The target is a WapI family immunity protein from Vibrio gallaecicus, or possibly one domain of it: MKCIVELKTNDEAKSLVFSNIKFFANSLKCHVSINSRGFGYNGSVAFDNVTKFFNDLEAISHLSVGSAELSEDYADHYIKLELNTFGHVILSANLDEYSEHSQHLIINFKTDQTCLKPFLDDLRWAMNKNS

The starting design is a 94-residue minibinder: GPLPGETPAELERRIRELAKRLGDKIIDREFPRVAAIVGNDVELLRKESKATAEQNRPFLRKGADKQGFNEAELEQLVHFTFPYLERDFYFKLN

Folding the sequences together gives this model.
Amino acid sequence: MKCIVELKTNDEAKSLVFSNIKFFANSLKCHVSINSRGFGYNGSVAFDNVTKFFNDLEAISHLSVGSAELSEDYADHYIKLELNTFGHVILSANLDEYSEHSQHLIINFKTDQTCLKPFLDDLRWAMNKNS
Amino acid sequence: GPLPGETPAELERRIRELAKRLGDKIIDREFPRVAAIVGNDVELLRKESKATAEQNRPFLRKGADKQGFNEAELEQLVHFTFPYLERDFYFKLN
Repeated sequence: MKCIVELKTNDEAKSLVFSNIKFFANSLKCHVSINSRGFGYNGSVAFDNVTKFFNDLEAISHLSVGSAELSEDYADHYIKLELNTFGHVILSANLDEYSEHSQHLIINFKTDQTCLKPFLDDLRWAMNKNS
Repeated sequence: GPLPGETPAELERRIRELAKRLGDKIIDREFPRVAAIVGNDVELLRKESKATAEQNRPFLRKGADKQGFNEAELEQLVHFTFPYLERDFYFKLN
């Protein structure tokens, strides 16, 4: 069963979508689609810190500042969600689509803290269905 | 051993990075055999992944020798390779 999880925004020109989501132990592999005004990333990536990410994302869904980051052990790629003091969620990503070069992509979303919990809930649901 | 000025944490990172790189090559070579043995049995996958890391000790030693790793560091390399194989065999099976 394919599972698609999207971080909701109010700007159709900006999106973060995970698809083909697979979980194993503390690891996640998925296809990541990031788009910001026609520039973006599409690729399959793995991350090894799912428990910490879920805990941090839960925390920032209730706090006034903080961050949650998906990363792979001993690799440079990551996806980071940061809640700033103005209530904005900032997406930062460094994703490697090919063997020669890393691409660094920074996306600013105008979304609020309440969008984080549904994203987390959808990821947790995907974990329970696709483990 | 450590490189000049290398901390224990930096040495461990270098061992783990080699485990991932060599693990990729082991997965490419061994996946058809592993898939045939484990099917979709997660307990067999864990057992076979550990066995595959041990069976590939001669290959891992060649990489360790190029890095100047001693016997203790080779044991760490084998140990770190096992969970990486388990993760990626699982992802390839599913």

The site has two parts. On the target's strands, Phe24 meets the binder's Glu86, Arg87, Tyr90 and Phe91, all in helix 3, and Phe91 also reaches target Lys22, Ser27, Leu28 and Lys29. In the target's acidic loops, Asp48 and Glu72 pair with binder Arg87. From binder helix 1, Lys20 also pairs with Glu72, while Arg13 and Arg16 lie against target Tyr74.

All structures and effects here are computed, and none has been confirmed by experiment. Each step makes substitutions in the incumbent, the best binder so far.

## Step 1: R87N and F91R

Applied to the starting design, R87N and F91R are predicted to strongly disfavor binding. The variant cannot be placed reliably, so its contacts are unknown. Asparagine lacks the charge that paired with target Asp48 and Glu72, and arginine at 91 would bring positive charge toward target Lys22 and Lys29. Either could hurt, and neither is kept.

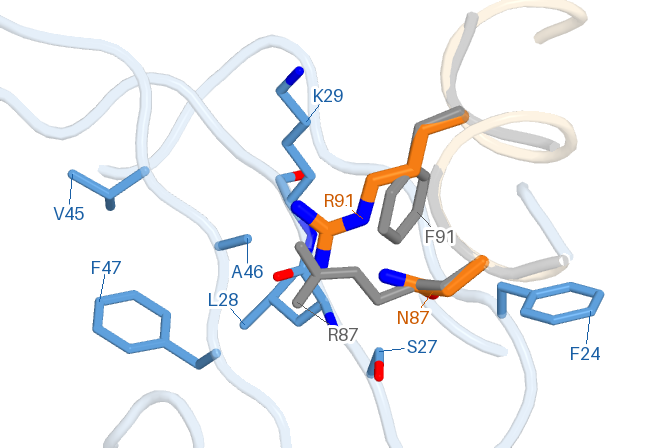
R87N and F91R overlaid on the earlier pose near target Phe24, Ser27 and Lys29, with old side chains gray, new ones orange and target residues blue. Dashes in these pictures mark polar contacts in a single prediction; the discussion ignores those that don't recur across predictions.

## Step 2: R13V and F91W

With R13V and F91W, predicted binding gets worse, and the pose is again uncertain. Tryptophan stays aromatic but may be too bulky for the space beside target Phe24, while valine may be too short to reach target Tyr74.

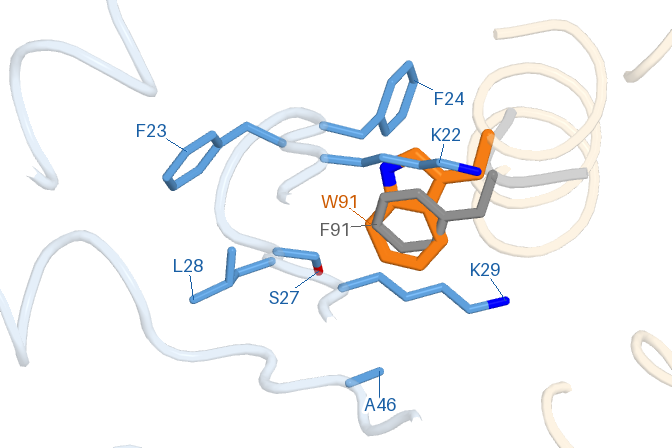
F91W among target Lys22, Phe24 and Lys29.

## Step 3: F91M and N94H

The modeling suggests that F91M and N94H greatly loosen binding, leaving no dependable pose. Asn94 only grazed target Lys22, so I suspect position 91, where flexible methionine replaces a flat, extensively engaged ring.

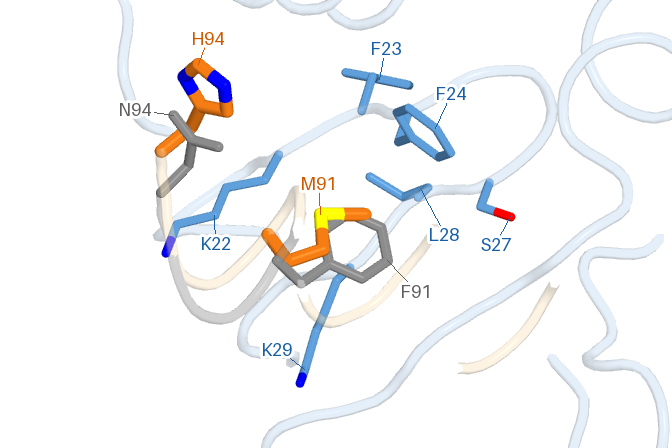
F91M and N94H near target Lys22 and Phe24.

## Step 4: L22A and P83Q

Here L22A and P83Q raise predicted binding, giving a new incumbent. Binder position 22 makes no lasting target contact either way, and Gln83 just brushes target Tyr74. Elsewhere, binder Arg16 trades its hydrogen bond to Tyr74 for packing and a salt bridge with target Asp73, though binder Glu17 now sits near like-charged target Asp76. The gain may be indirect, perhaps because removing a proline lets helix 3 settle differently.

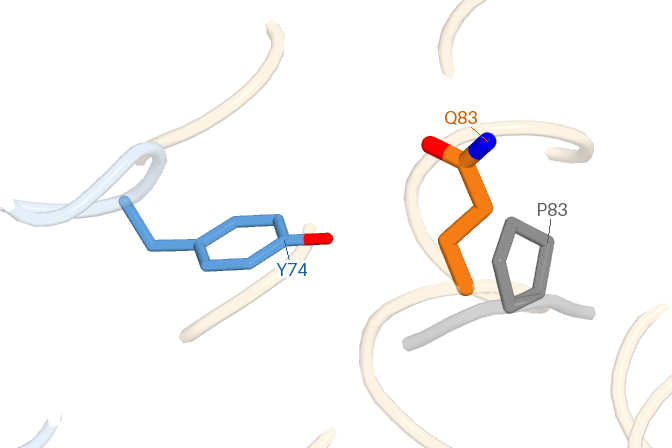
P83Q beside target Tyr74.

## Step 5: E86Y and D88E

Applied to the incumbent, E86Y and D88E favor binding in the model and are carried forward. Tyr86 still meets target Phe24, now ring against ring. Glu88, a methylene longer than aspartate, gains a salt bridge to target Lys29. Both plausibly help. Meanwhile target Asp76 loses a salt bridge with binder Arg13, along with its unfavorable closeness to Glu17.

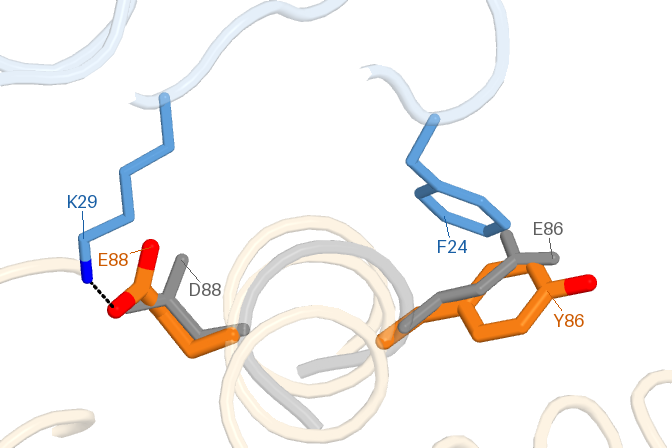
E86Y and D88E with target Phe24 and Lys29.

## Step 6: R13E and N94E

When it comes to R13E and N94E, predicted binding gets much worse. The binder adopts a different pose, with Glu13 against target Phe24 and position 94 clear of the target. Arg13 had been hydrogen-bonding to the backbone of target Ala75, and that acidic loop probably repels a carboxylate.

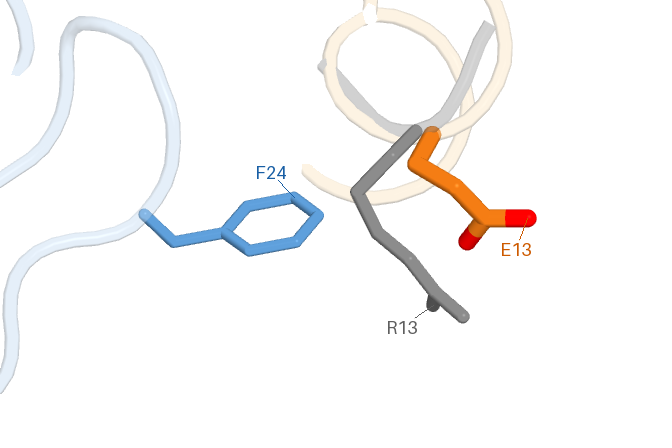
R13E by target Phe24, with the old binder overlaid on the new pose.

## Step 7: R13H and Y90F

The modeled complex suggests that R13H and Y90F loosen binding considerably. His13 gives up the backbone hydrogen bond to target Ala75, instead resting against it and bonding to Asp76. Phe90 keeps its contact with target Phe24, which binder Arg87 now touches too. These modest changes do not explain so large a drop.

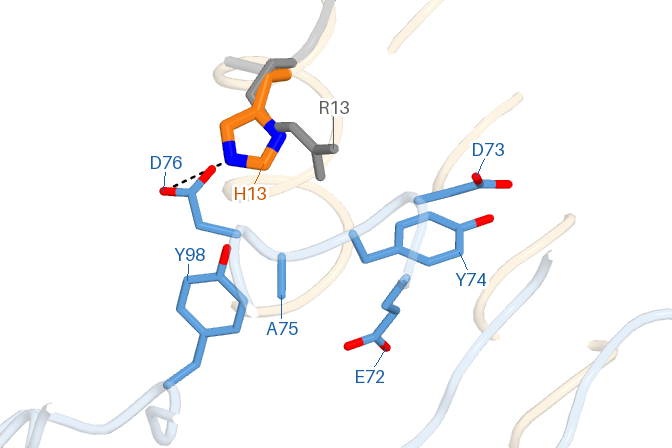
R13H beside target Ala75 and Asp76.

## Step 8: R87K and F91L

Here R87K and F91L sharply lower predicted binding, and no trustworthy pose emerges. Both look conservative. But lysine lacks the broad guanidinium that spanned target Asp48 and Glu72, and leucine lacks the aromatic face, so charge and hydrophobicity alone seem insufficient.

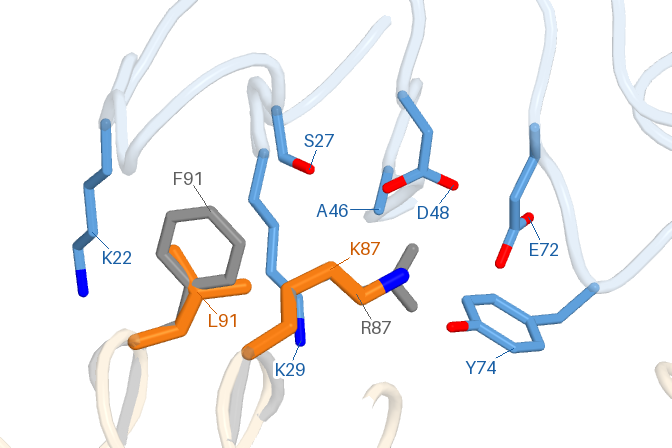
R87K and F91L overlaid on the earlier pose, near target Lys29, Asp48 and Glu72.

## Step 9: Y84V and R87N

Y84V and R87N are predicted to heavily disfavor binding, and the binder's placement becomes uncertain even with Phe91 intact. Both original residues lay against target Tyr74. Their shorter replacements probably leave it less covered, and Asn87 cannot form the salt bridges.

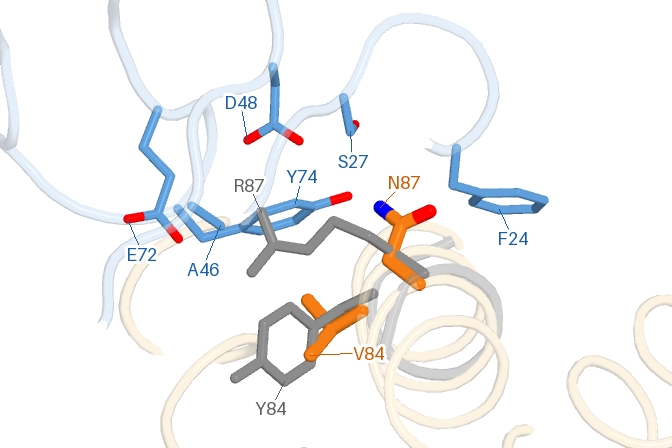
Y84V and R87N overlaid on the earlier pose, near target Asp48, Glu72 and Tyr74.

## Step 10: R16Q and L18A

With R16Q and L18A, computed binding gets far worse. Gln16 still touches target Asp73 but loses the salt bridge and the contact with Tyr74. A new bridge from binder Arg13 to target Asp76 evidently does not compensate. Position 18 stays off the interface, though trimming its leucine could weaken the binder's own fold.

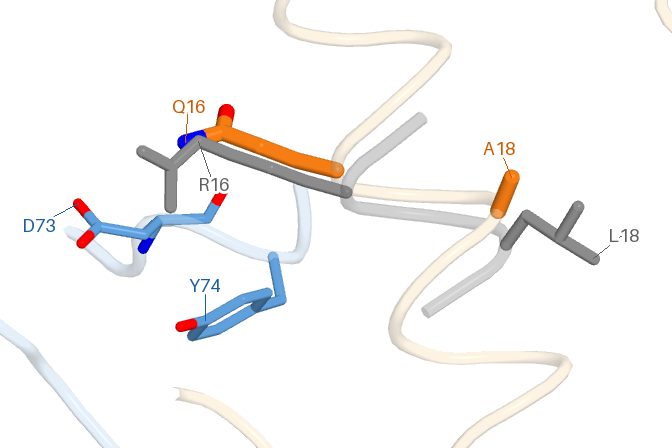
R16Q and L18A, with target Asp73 and Tyr74.

## Step 11: R16Y and F91A

The modeling suggests that R16Y and F91A severely loosen binding, with no reliable pose to inspect. Tyrosine cannot replace the charge pairing with target Asp73, and alanine removes the ring from the strands, so both parts of the site probably suffer.

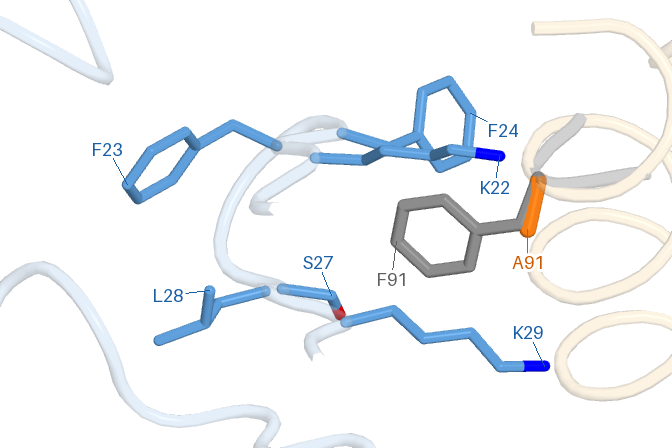
F91A overlaid on the earlier pose, among target Lys22, Phe24 and Lys29.

## Step 12: R13Q and E17K

Here R13Q and E17K raise predicted binding, and this variant becomes the incumbent. Gln13 keeps the backbone hydrogen bond to target Ala75 and adds a hydrogen bond to Asp76. Glu17 scarcely reached target Tyr74, whereas Lys17 forms a salt bridge with Asp76. Binder Lys20 also regains its bridge to target Glu72. An amide and a positive charge both suit this acidic loop, though their contributions cannot be separated.

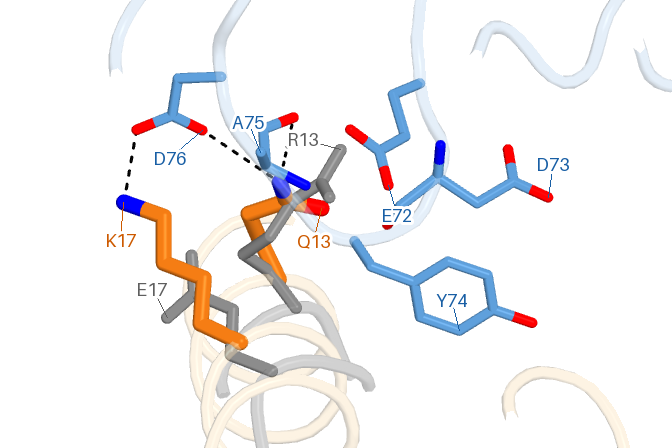
R13Q and E17K beside target Ala75 and Asp76.

## Step 13: R16Q and A22L

Applied to the new incumbent, R16Q and A22L disfavor binding in the model. This time Gln16 stays against both target Asp73 and Tyr74, which points to the missing salt bridge. However, the restored binder Leu22, though off the interface, could undo part of the gain from step 4.

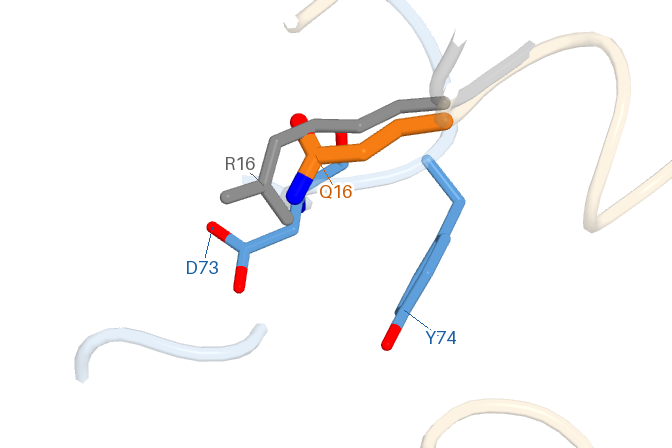
R16Q against target Asp73 and Tyr74.

## Step 14: Y86L and R87Y

As for Y86L and R87Y, predicted binding gets much worse and the pose is unresolved. Leucine removes a ring from beside target Phe24, and tyrosine offers target Asp48 and Glu72 bulk without a countercharge.

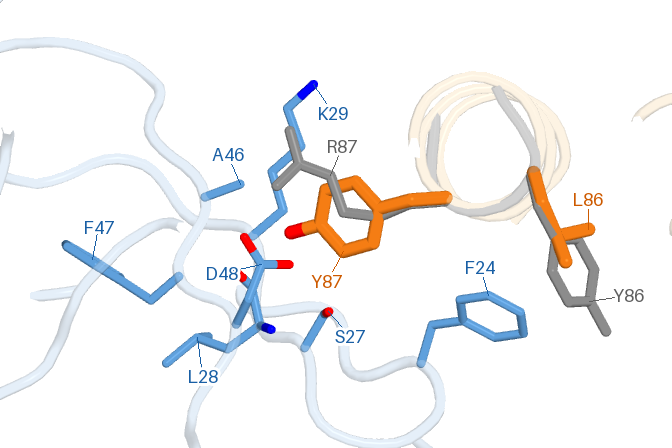
Y86L and R87Y overlaid on the earlier pose, near target Phe24, Ser27 and Asp48.

## Step 15: Y90F and F91E

The modeling suggests that Y90F and F91E loosen binding drastically, again without a credible pose. Glutamate might seem suited to target Lys22 and Lys29, but this spot appears to need a ring. Y90F also featured in the drop at step 7, so it may share responsibility.

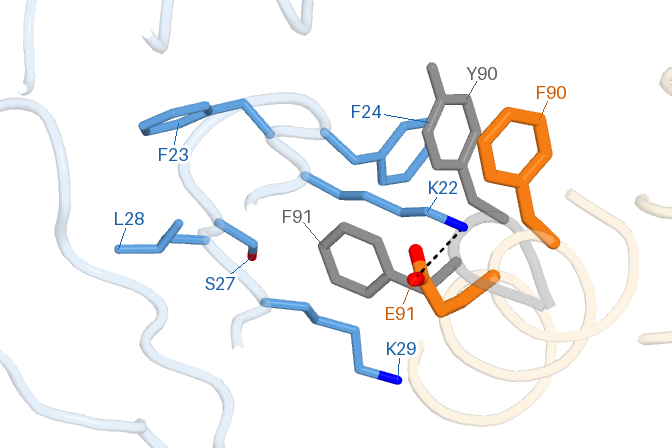
Y90F and F91E near target Lys22, Phe24 and Lys29.

## Step 16: K20L and F80Y

Here K20L and F80Y lower predicted binding steeply. Leu20 keeps contact with target Tyr74 but loses Tyr98 and the salt bridge to Glu72, and binder Phe91 slips off target Leu28. Position 80 only skims Tyr74 either way, making the lost lysine the likelier cause.

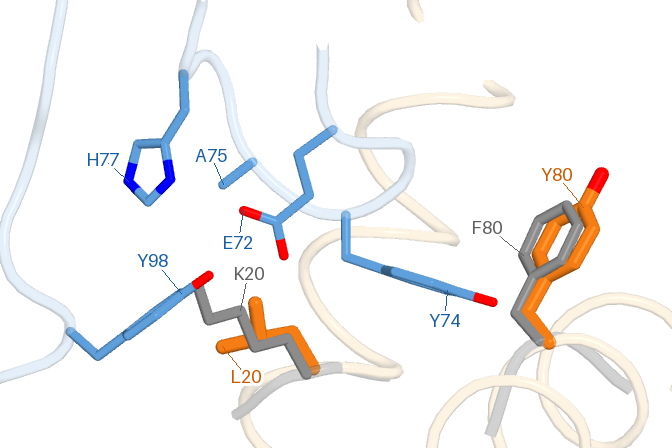
K20L and F80Y around target Glu72, Tyr74 and Tyr98.

## Step 17: R16I and Y84F

Applied to the incumbent, R16I and Y84F are predicted to strongly disfavor binding. Ile16 touches target Tyr74 but no longer Asp73. Phe84 stays against Tyr74 and gains a backbone hydrogen bond with it, yet binder Gln13 loses its hydrogen bonds and Lys20 its salt bridge. Arg16 may help hold helix 1 against the loop.

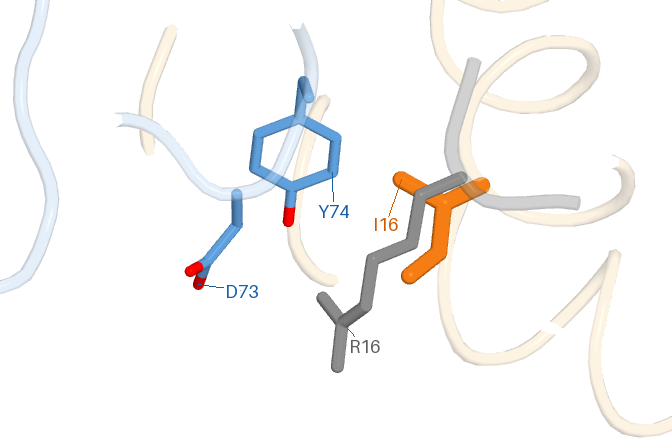
R16I beside target Asp73 and Tyr74.

## What the target wants

The best design comes from step 12. It carries R13Q, E17K, L22A, P83Q, E86Y and D88E, has a confidently modeled interface, and is predicted to bind far better than the start: GPLPGETPAELEQRIRKLAKRAGDKIIDREFPRVAAIVGNDVELLRKESKATAEQNRPFLRKGADKQGFNEAELEQLVHFTFQYLYREFYFKLN

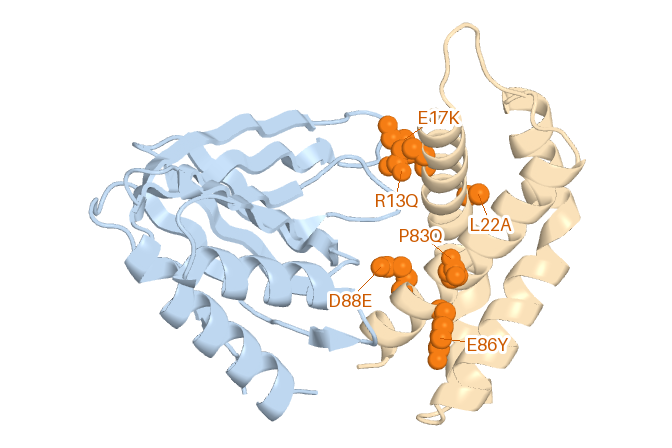
The whole final complex, target pale blue and binder pale orange, with side chains that differ from the start as orange spheres.

Because substitutions always came in pairs, the preferences at single positions are inferences. Against the target's strands, the predictions favor phenylalanine at binder position 91, tyrosines at 86 and 90 around target Phe24, and glutamate at 88 to reach target Lys29.

Against the acidic loops, they favor long, positive binder side chains: Arg87 for target Asp48 and Glu72, Arg16 for Asp73, Lys17 for Asp76 and Lys20 for Glu72. Binder Gln13 supplies hydrogen bonds to Ala75 and Asp76, and binder Tyr84 helps cover Tyr74. Binder Ala22 and Gln83 are worth keeping, although their role is unclear.

The predictions argue against acidic residues facing the Asp76 loop and against neutral replacements at 16 or 20. Above all, they discourage replacing Arg87 or Phe91, since every variant that did so, even conservatively, lost its well-defined pose.